Target, from isoform 5 of PHD finger protein 20-like protein 1: MSKKPPNRPGITFEIGARLEALDYLQKWYPSRIEKIDYEEGKMLVHFERWSHRYDEWIYWDSNRLRPLERPALRKEGLKDEEELFLFE

Starting minibinder, 94 residues: GLSAEDRAEALDLIAFIRRKLAYMRSLLAQARKVSKKSARFKRLMRRMKAISKIVQVAMDRIEELLGGEPFPEYEEVKVMVAKLKHRVDDLLAQ

Predicted structure:
Amino acid sequence: MSKKPPNRPGITFEIGARLEALDYLQKWYPSRIEKIDYEEGKMLVHFERWSHRYDEWIYWDSNRLRPLERPALRKEGLKDEEELFLFE
Amino acid sequence: GLSAEDRAEALDLIAFIRRKLAYMRSLLAQARKVSKKSARFKRLMRRMKAISKIVQVAMDRIEELLGGEPFPEYEEVKVMVAKLKHRVDDLLAQ
């Protein structure tokens, strides 16, 4: 049966969506979903810092995926505004 | 020139390689204490081989960041990798 993406807070399972992913070297990087295989329940994940030759297929329920770390930086309202300014 | 971000990433990958080499040296020391025909020797060799592949990927990423720029910390690590590979090859040839 085809699989449905899980409901994971802070992660959008769509092509082009961003997240953090743990790569082959067990290092976390900001990443982007390039493809989704709904039959196997996995995604081709692109590590944004690296060339596409390092893209990896990762199951969407894997603990190798986590939300981008912005939520922790937003705990004290004023930091959210400073963070957004720095990103622009 | 090398951006501060790329320099920091290169140094982080170099530290990663140093940790993997330290682990490989420990595995090599263990491998010298057992029979080359034993199952444990074979497991140690497979583990060192797997770590060598991981180290090579990290080195490829460092070289991609450096783009040919001189980087003394990386040159040191390259020597360390080559020396350890030679020691592993020597053990296998004996």
């Amino acid at each position: 049966m085809s699989k449905k993406p899980p409901n994971r807070p802070g992660i959008t399972f769509e092509i082009g969506a961003r997240l953090e992913a743990l790569d082959y070297l067990q290092k976390w990087y900001p990443s982007r979903i390039e493809k989704i295989d709904y039959e196997e329940g996995k995604m081709l994940v692109h590590f944004e810092r690296w060339s596409h030759r390092y893209d990896e297929w990762i199951y969407w329920d894997s603990n190798r995926l986590r939300p981008l770390e912005r939520p922790a930086l937003r705990k004290e309202g004023l930091k959210d505004e400073e963070e957004l300014f720095l990103f622009e | 020139g090398l951006s501060a971000e790329d320099r920091a990433e290169a140094l982080d990958l170099i530290a990663f390689i140093r940790r993997k080499l330290a682990y490989m040296r420990s595995l090599l020391a263990q491998a010298r204490k057992v029979s080359k025909k034993s199952a444990r020797f074979k497991r140690l060799m497979r583990r060192m081989k797997a770590i060598s592949k991981i180290v090579q990927v990290a080195m490829d990423r460092i070289e991609e960041l450096l783009g040919g720029e001189p980087f003394p910390e990386y040159e040191e690590v390259k020597v360390m990798v080559a020396k350890l590979k030679h020691r592993v090859d020597d053990l296998l040839a004996q």

The site on the target comprised Asp23, Lys27 and Tyr29 in strands, and Tyr24, Leu25, Arg49, Trp50, Ser51, Arg53 and Tyr54 in loops. Every structure here was predicted, and every outcome was computed from those models rather than measured. Each variant mutated the binder and was compared with the baseline, the best design up to that point. The first baseline was the starting design, which could not be placed on the target with confidence.

Phe16 to Trp in helix 1, combined with Ile54 to Ala and Arg61 to Phe in helix 2, ranked lower. The variant had no reliable binding mode either, and the loss could not be assigned to any one mutation.

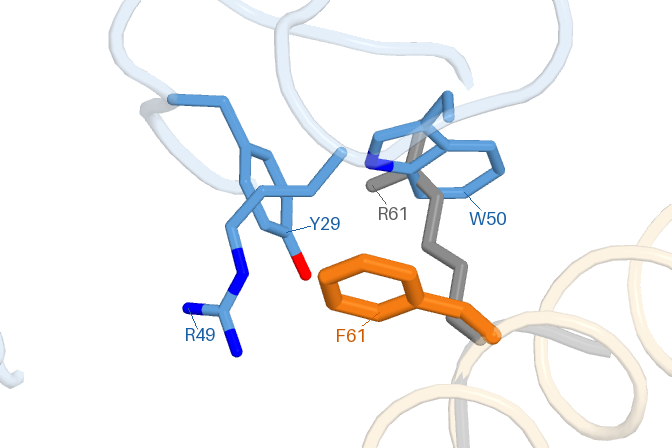
Arg61 to Phe with target Tyr29, Arg49 and Trp50; in the close-ups the old side chain is gray, the new one orange and the target's residues blue. The close-ups each come from a single predicted structure, whose polar contacts are dashed; only those that persist from model to model count as bonds in the text.

Glu5 to Ile, near the start of helix 1, was predicted to be neutral. Trading an acid for a branched hydrocarbon left the placement uncertain, and the baseline kept Glu5.

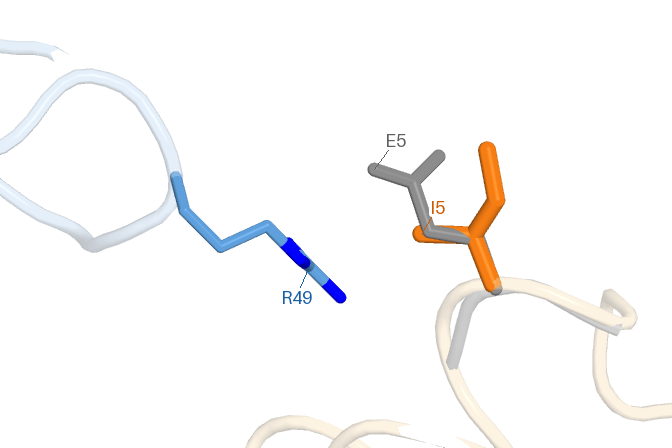
Glu5 to Ile with target Arg49.

Glu5 to Pro was expected to hurt. There were no dependable contacts to explain it, but since isoleucine had been tolerated, proline's constrained backbone was a likelier cause than the lost charge.

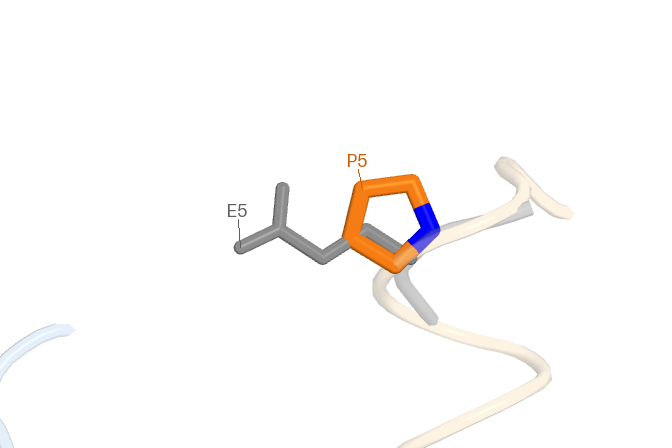
Glu5 to Pro, with no target residue close enough to be drawn.

With Ala58 to Phe in helix 2, predicted affinity decreased. The binder still had no settled position, so it was unclear what the large ring might have crowded.

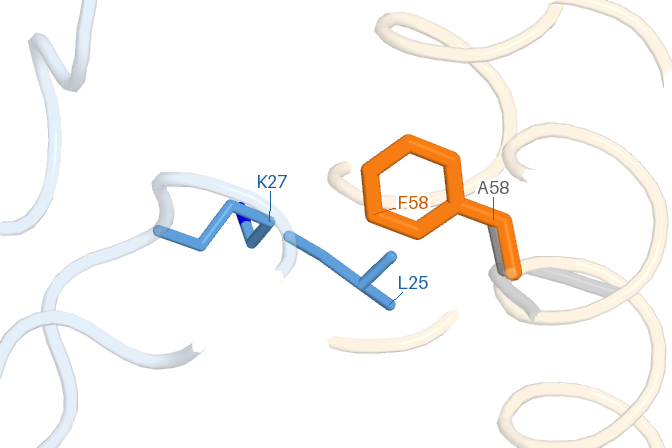
Ala58 to Phe with target Leu25 and Lys27.

Ala58 to Val also ranked lower, again without a trustworthy model of the complex. Both replacements were larger than alanine, suggesting little spare room here.

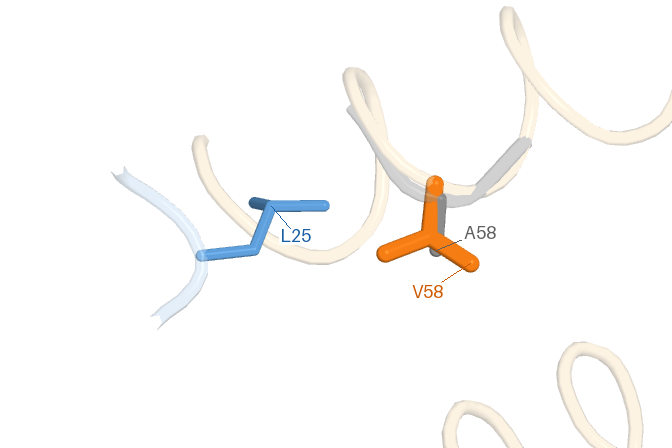
Ala58 to Val with target Leu25.

Val57 to Asn, in helix 2, was predicted to be deleterious. It put a polar amide in place of a hydrophobic side chain, but the interface remained too uncertain to show why that mattered.

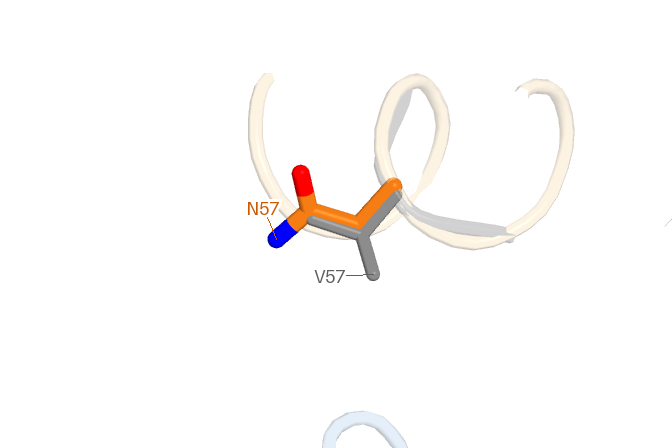
Val57 to Asn, with no target residue close enough to be drawn.

Val57 to Ala ranked lower too, and its placement was likewise unresolved. Alanine is nonpolar and favors helices, so the two results hinted that valine's hydrophobic bulk was useful.

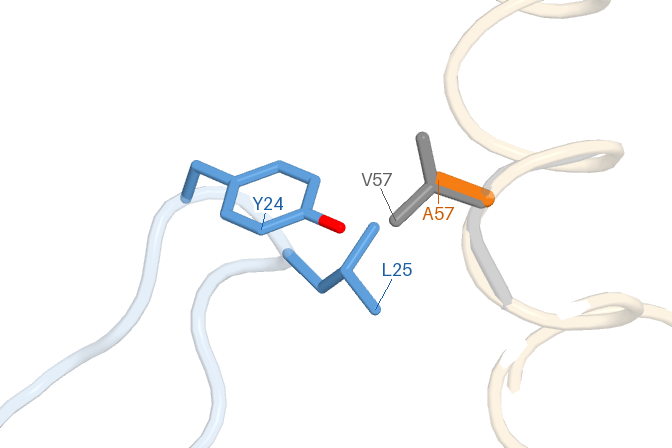
Val57 to Ala with target Tyr24 and Leu25.

Arg61 to Lys increased predicted affinity and became the baseline. The binder now had a well-defined position, with Lys61 forming a salt bridge to target Asp23 and lying against target Trp50 and Tyr54. An acid flanked by aromatic rings suits a cation, offering both charge pairing and possible cation–π attraction. Arginine is also positive, so the gain probably came from lysine's compact tip fitting better than the broad guanidinium group.

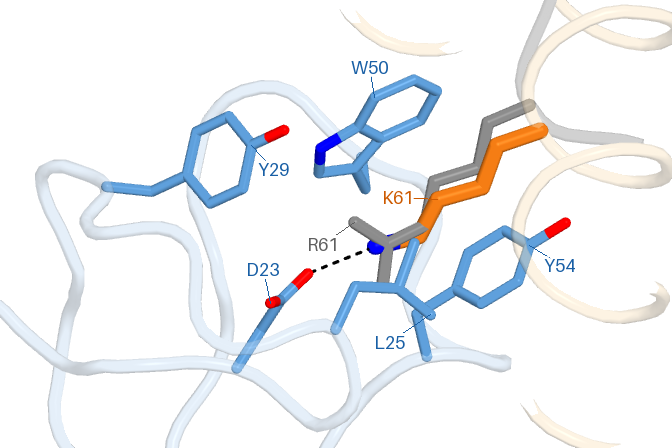
Arg61 to Lys with target Asp23, Leu25, Tyr29, Trp50 and Tyr54.

Val57 to Ala, repeated on the new baseline, ranked far lower. Val57 had rested against target Tyr24 and Leu25, and with alanine the complex was no longer reliably modelled. A lone methyl group probably could not fill that hydrophobic contact.

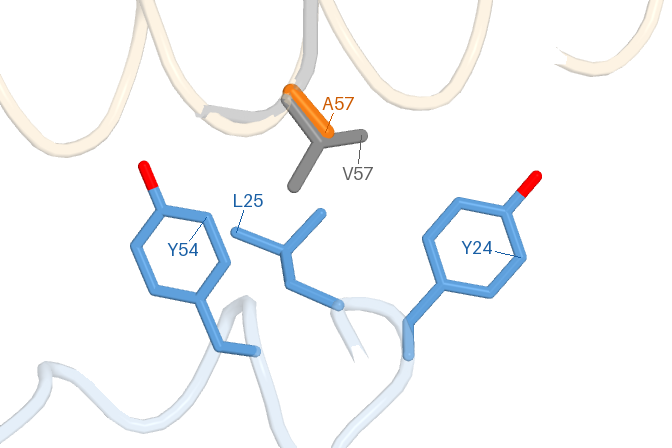
Val57 to Ala with target Tyr24, Leu25 and Tyr54.

Asp6 to Leu and Glu9 to Phe in helix 1, together with Lys61 to Ile, were predicted to be strongly deleterious. Binder Asp6 had paired with target Arg49. Binder Glu9 had formed salt bridges with target Lys27 and Arg49, hydrogen-bonded to Tyr29 and leaned on Tyr29, Arg49 and Trp50. The hydrophobic replacements could supply neither these polar interactions nor the salt bridge from Lys61 to target Asp23. The placement became uncertain, though each mutation's share was unknown.

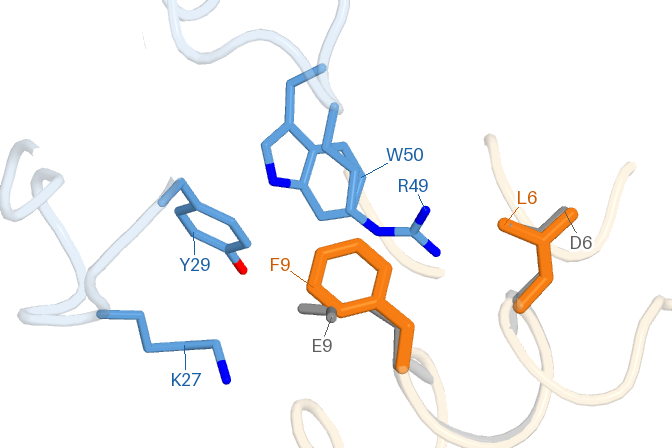
Glu9 to Phe and Asp6 to Leu with target Lys27, Tyr29, Arg49 and Trp50.

Predicted affinity fell sharply with Glu64 to Val in helix 2. The glutamate had made a hydrogen bond to target Ser51 and a salt bridge to target Arg53. Valine can make neither, which probably explained why the variant had no dependable binding mode.

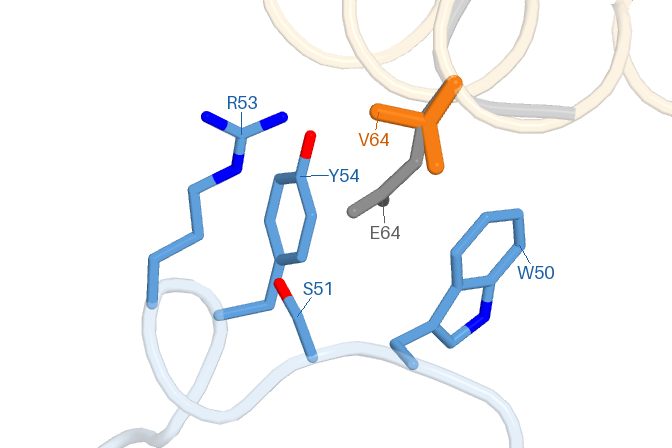
Glu64 to Val with target Trp50, Ser51, Arg53 and Tyr54.

Val57 to Leu was expected to hurt badly. Valine's fit against target Tyr24 and Leu25 gave way to an unresolved interface, even though leucine is also hydrophobic. With smaller, polar and larger replacements all ranking lower, the position appeared to need valine's particular size and shape.

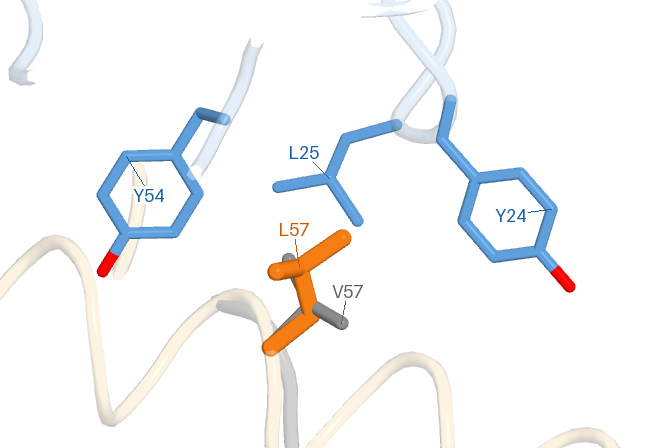
Val57 to Leu with target Tyr24, Leu25 and Tyr54.

Ile54 to Met ranked far higher and was carried forward. Binder Ile54 had contacted only target Tyr24, whereas Met54 reached both Tyr24 and Leu25. The longer, unbranched and flexible side chain probably covered this hydrophobic patch more fully, one helical turn from binder Val57.

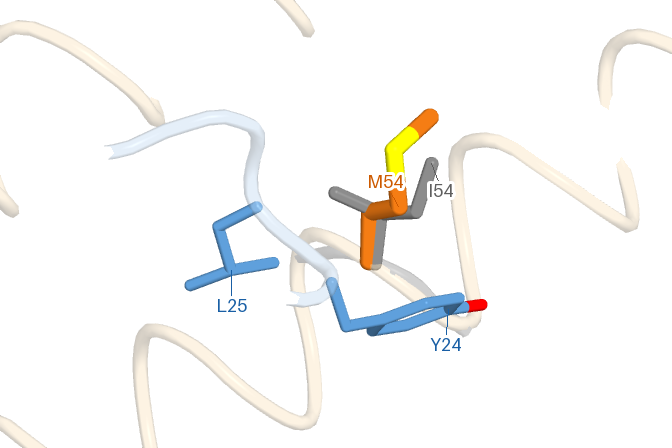
Binder Ile54 to Met with target Tyr24 and Leu25.

Asp60 to Met and Glu64 to Asp in helix 2, with Leu84 to Val in helix 3, were predicted to be beneficial, and all three entered the baseline. Binder Asp60 had only grazed target Tyr54, while Met60 laid a nonpolar side chain against it. Like the glutamate in the preceding baseline, Asp64 paired with target Arg53 and touched Tyr54, but it also hydrogen-bonded to that tyrosine. Binder Lys61 gained a backbone hydrogen bond to the same residue. Neither side chain at binder position 84 made steady contact with the target. A closer fit around target Tyr54 plausibly explained the gain, but this variant alone could not separate the mutations.

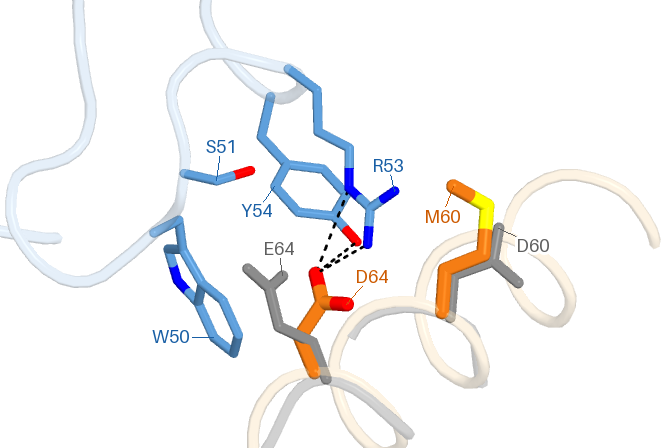
Glu64 to Asp and Asp60 to Met with target Trp50, Ser51, Arg53 and Tyr54.

Lys61 to Val caused a large decrease in predicted affinity. Lysine had paired with target Asp23 and nestled against Trp50 and Tyr54, and without it the binder could not be placed confidently. Valine is short and uncharged, so this result and the earlier one with arginine suggested that the pocket needed a slender cation on a long stem.

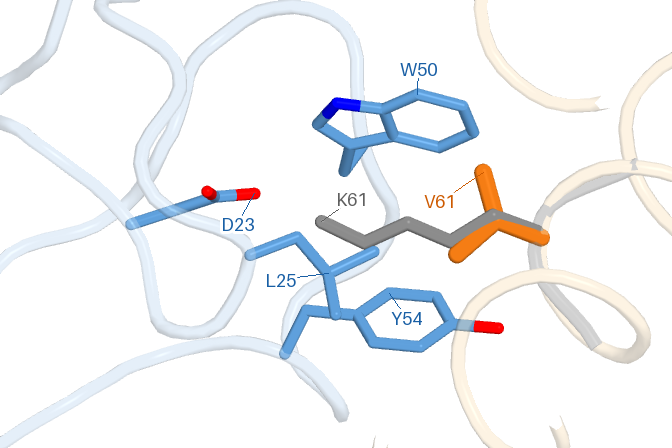
Lys61 to Val with target Asp23, Leu25, Trp50 and Tyr54.

Leu65 to Phe, in helix 2, ranked far lower. Leucine had sat against target Trp50, and phenylalanine kept that contact while adding Arg49. However, binder Val57 and Met60 lost their packing with target Tyr54, and Lys61 lost its backbone hydrogen bond to it. The larger ring seemed to shift the interface, gaining a local contact at the expense of more useful ones.

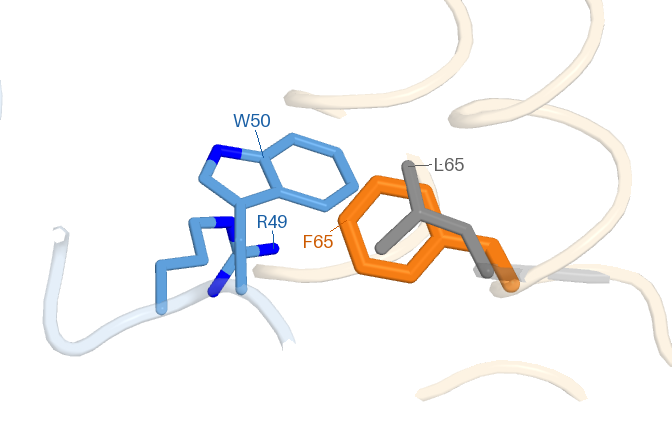
Leu65 to Phe with target Arg49 and Trp50.

Asp64 to Glu, a reversion, was predicted to be deleterious. Glutamate kept the salt bridge to target Arg53 and the packing with Tyr54, but hydrogen-bonded to Ser51 instead of Tyr54. This isolated a benefit of aspartate in this background, probably because the shorter side chain held its carboxylate in a better position for the tyrosine.

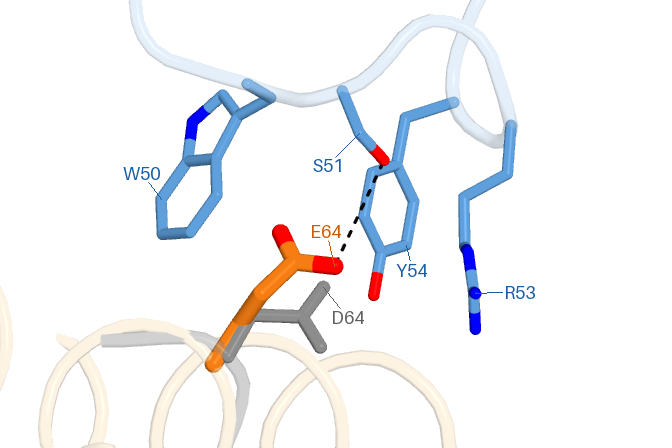
Asp64 to Glu with target Trp50, Ser51, Arg53 and Tyr54.

The best design carried Ile54 to Met, Asp60 to Met, Arg61 to Lys, Glu64 to Asp and Leu84 to Val. It ranked far higher than the start and had a confidently predicted interface.

Final sequence: GLSAEDRAEALDLIAFIRRKLAYMRSLLAQARKVSKKSARFKRLMRRMKAISKMVQVAMMKIEDLLGGEPFPEYEEVKVMVAKVKHRVDDLLAQ

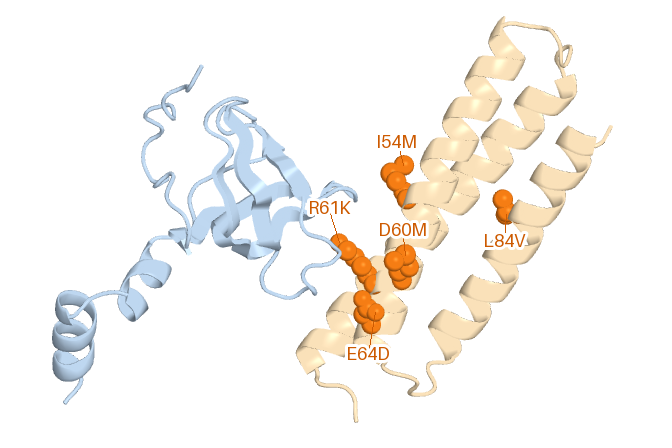
The final complex, with the target pale blue, the binder pale orange and the side chains that differ from the start as orange spheres.

The predictions favored an interface centered on binder helix 2, with lysine at position 61 meeting target Asp23, Trp50 and Tyr54. Against target Tyr24 and Leu25, they favored a flexible methionine at binder position 54 and a compact valine at 57. Binder position 64 did best with a short acid serving target Arg53 and Tyr54, and position 65 with leucine against Trp50. Met60 added packing on target Tyr54, but its own benefit was never isolated, nor was that of Val84.

In the final model, binder Glu5, Asp6, Glu9 and Asp12 in helix 1 complemented the positive patch of target Lys27 and Arg49. Binder Leu13, Phe16 and Lys53 lay against target Trp50, Leu25 and Tyr24, respectively. Support for these positions came mainly from the modelled contacts, and Glu5 had tolerated isoleucine before a binding mode emerged.

The predictions disfavored replacing binder Lys61 or Val57, removing or lengthening the acid at 64, and putting phenylalanine at 65. On weaker evidence, they also argued against larger side chains at 58, proline at 5, and making positions 6, 9 and 61 hydrophobic together.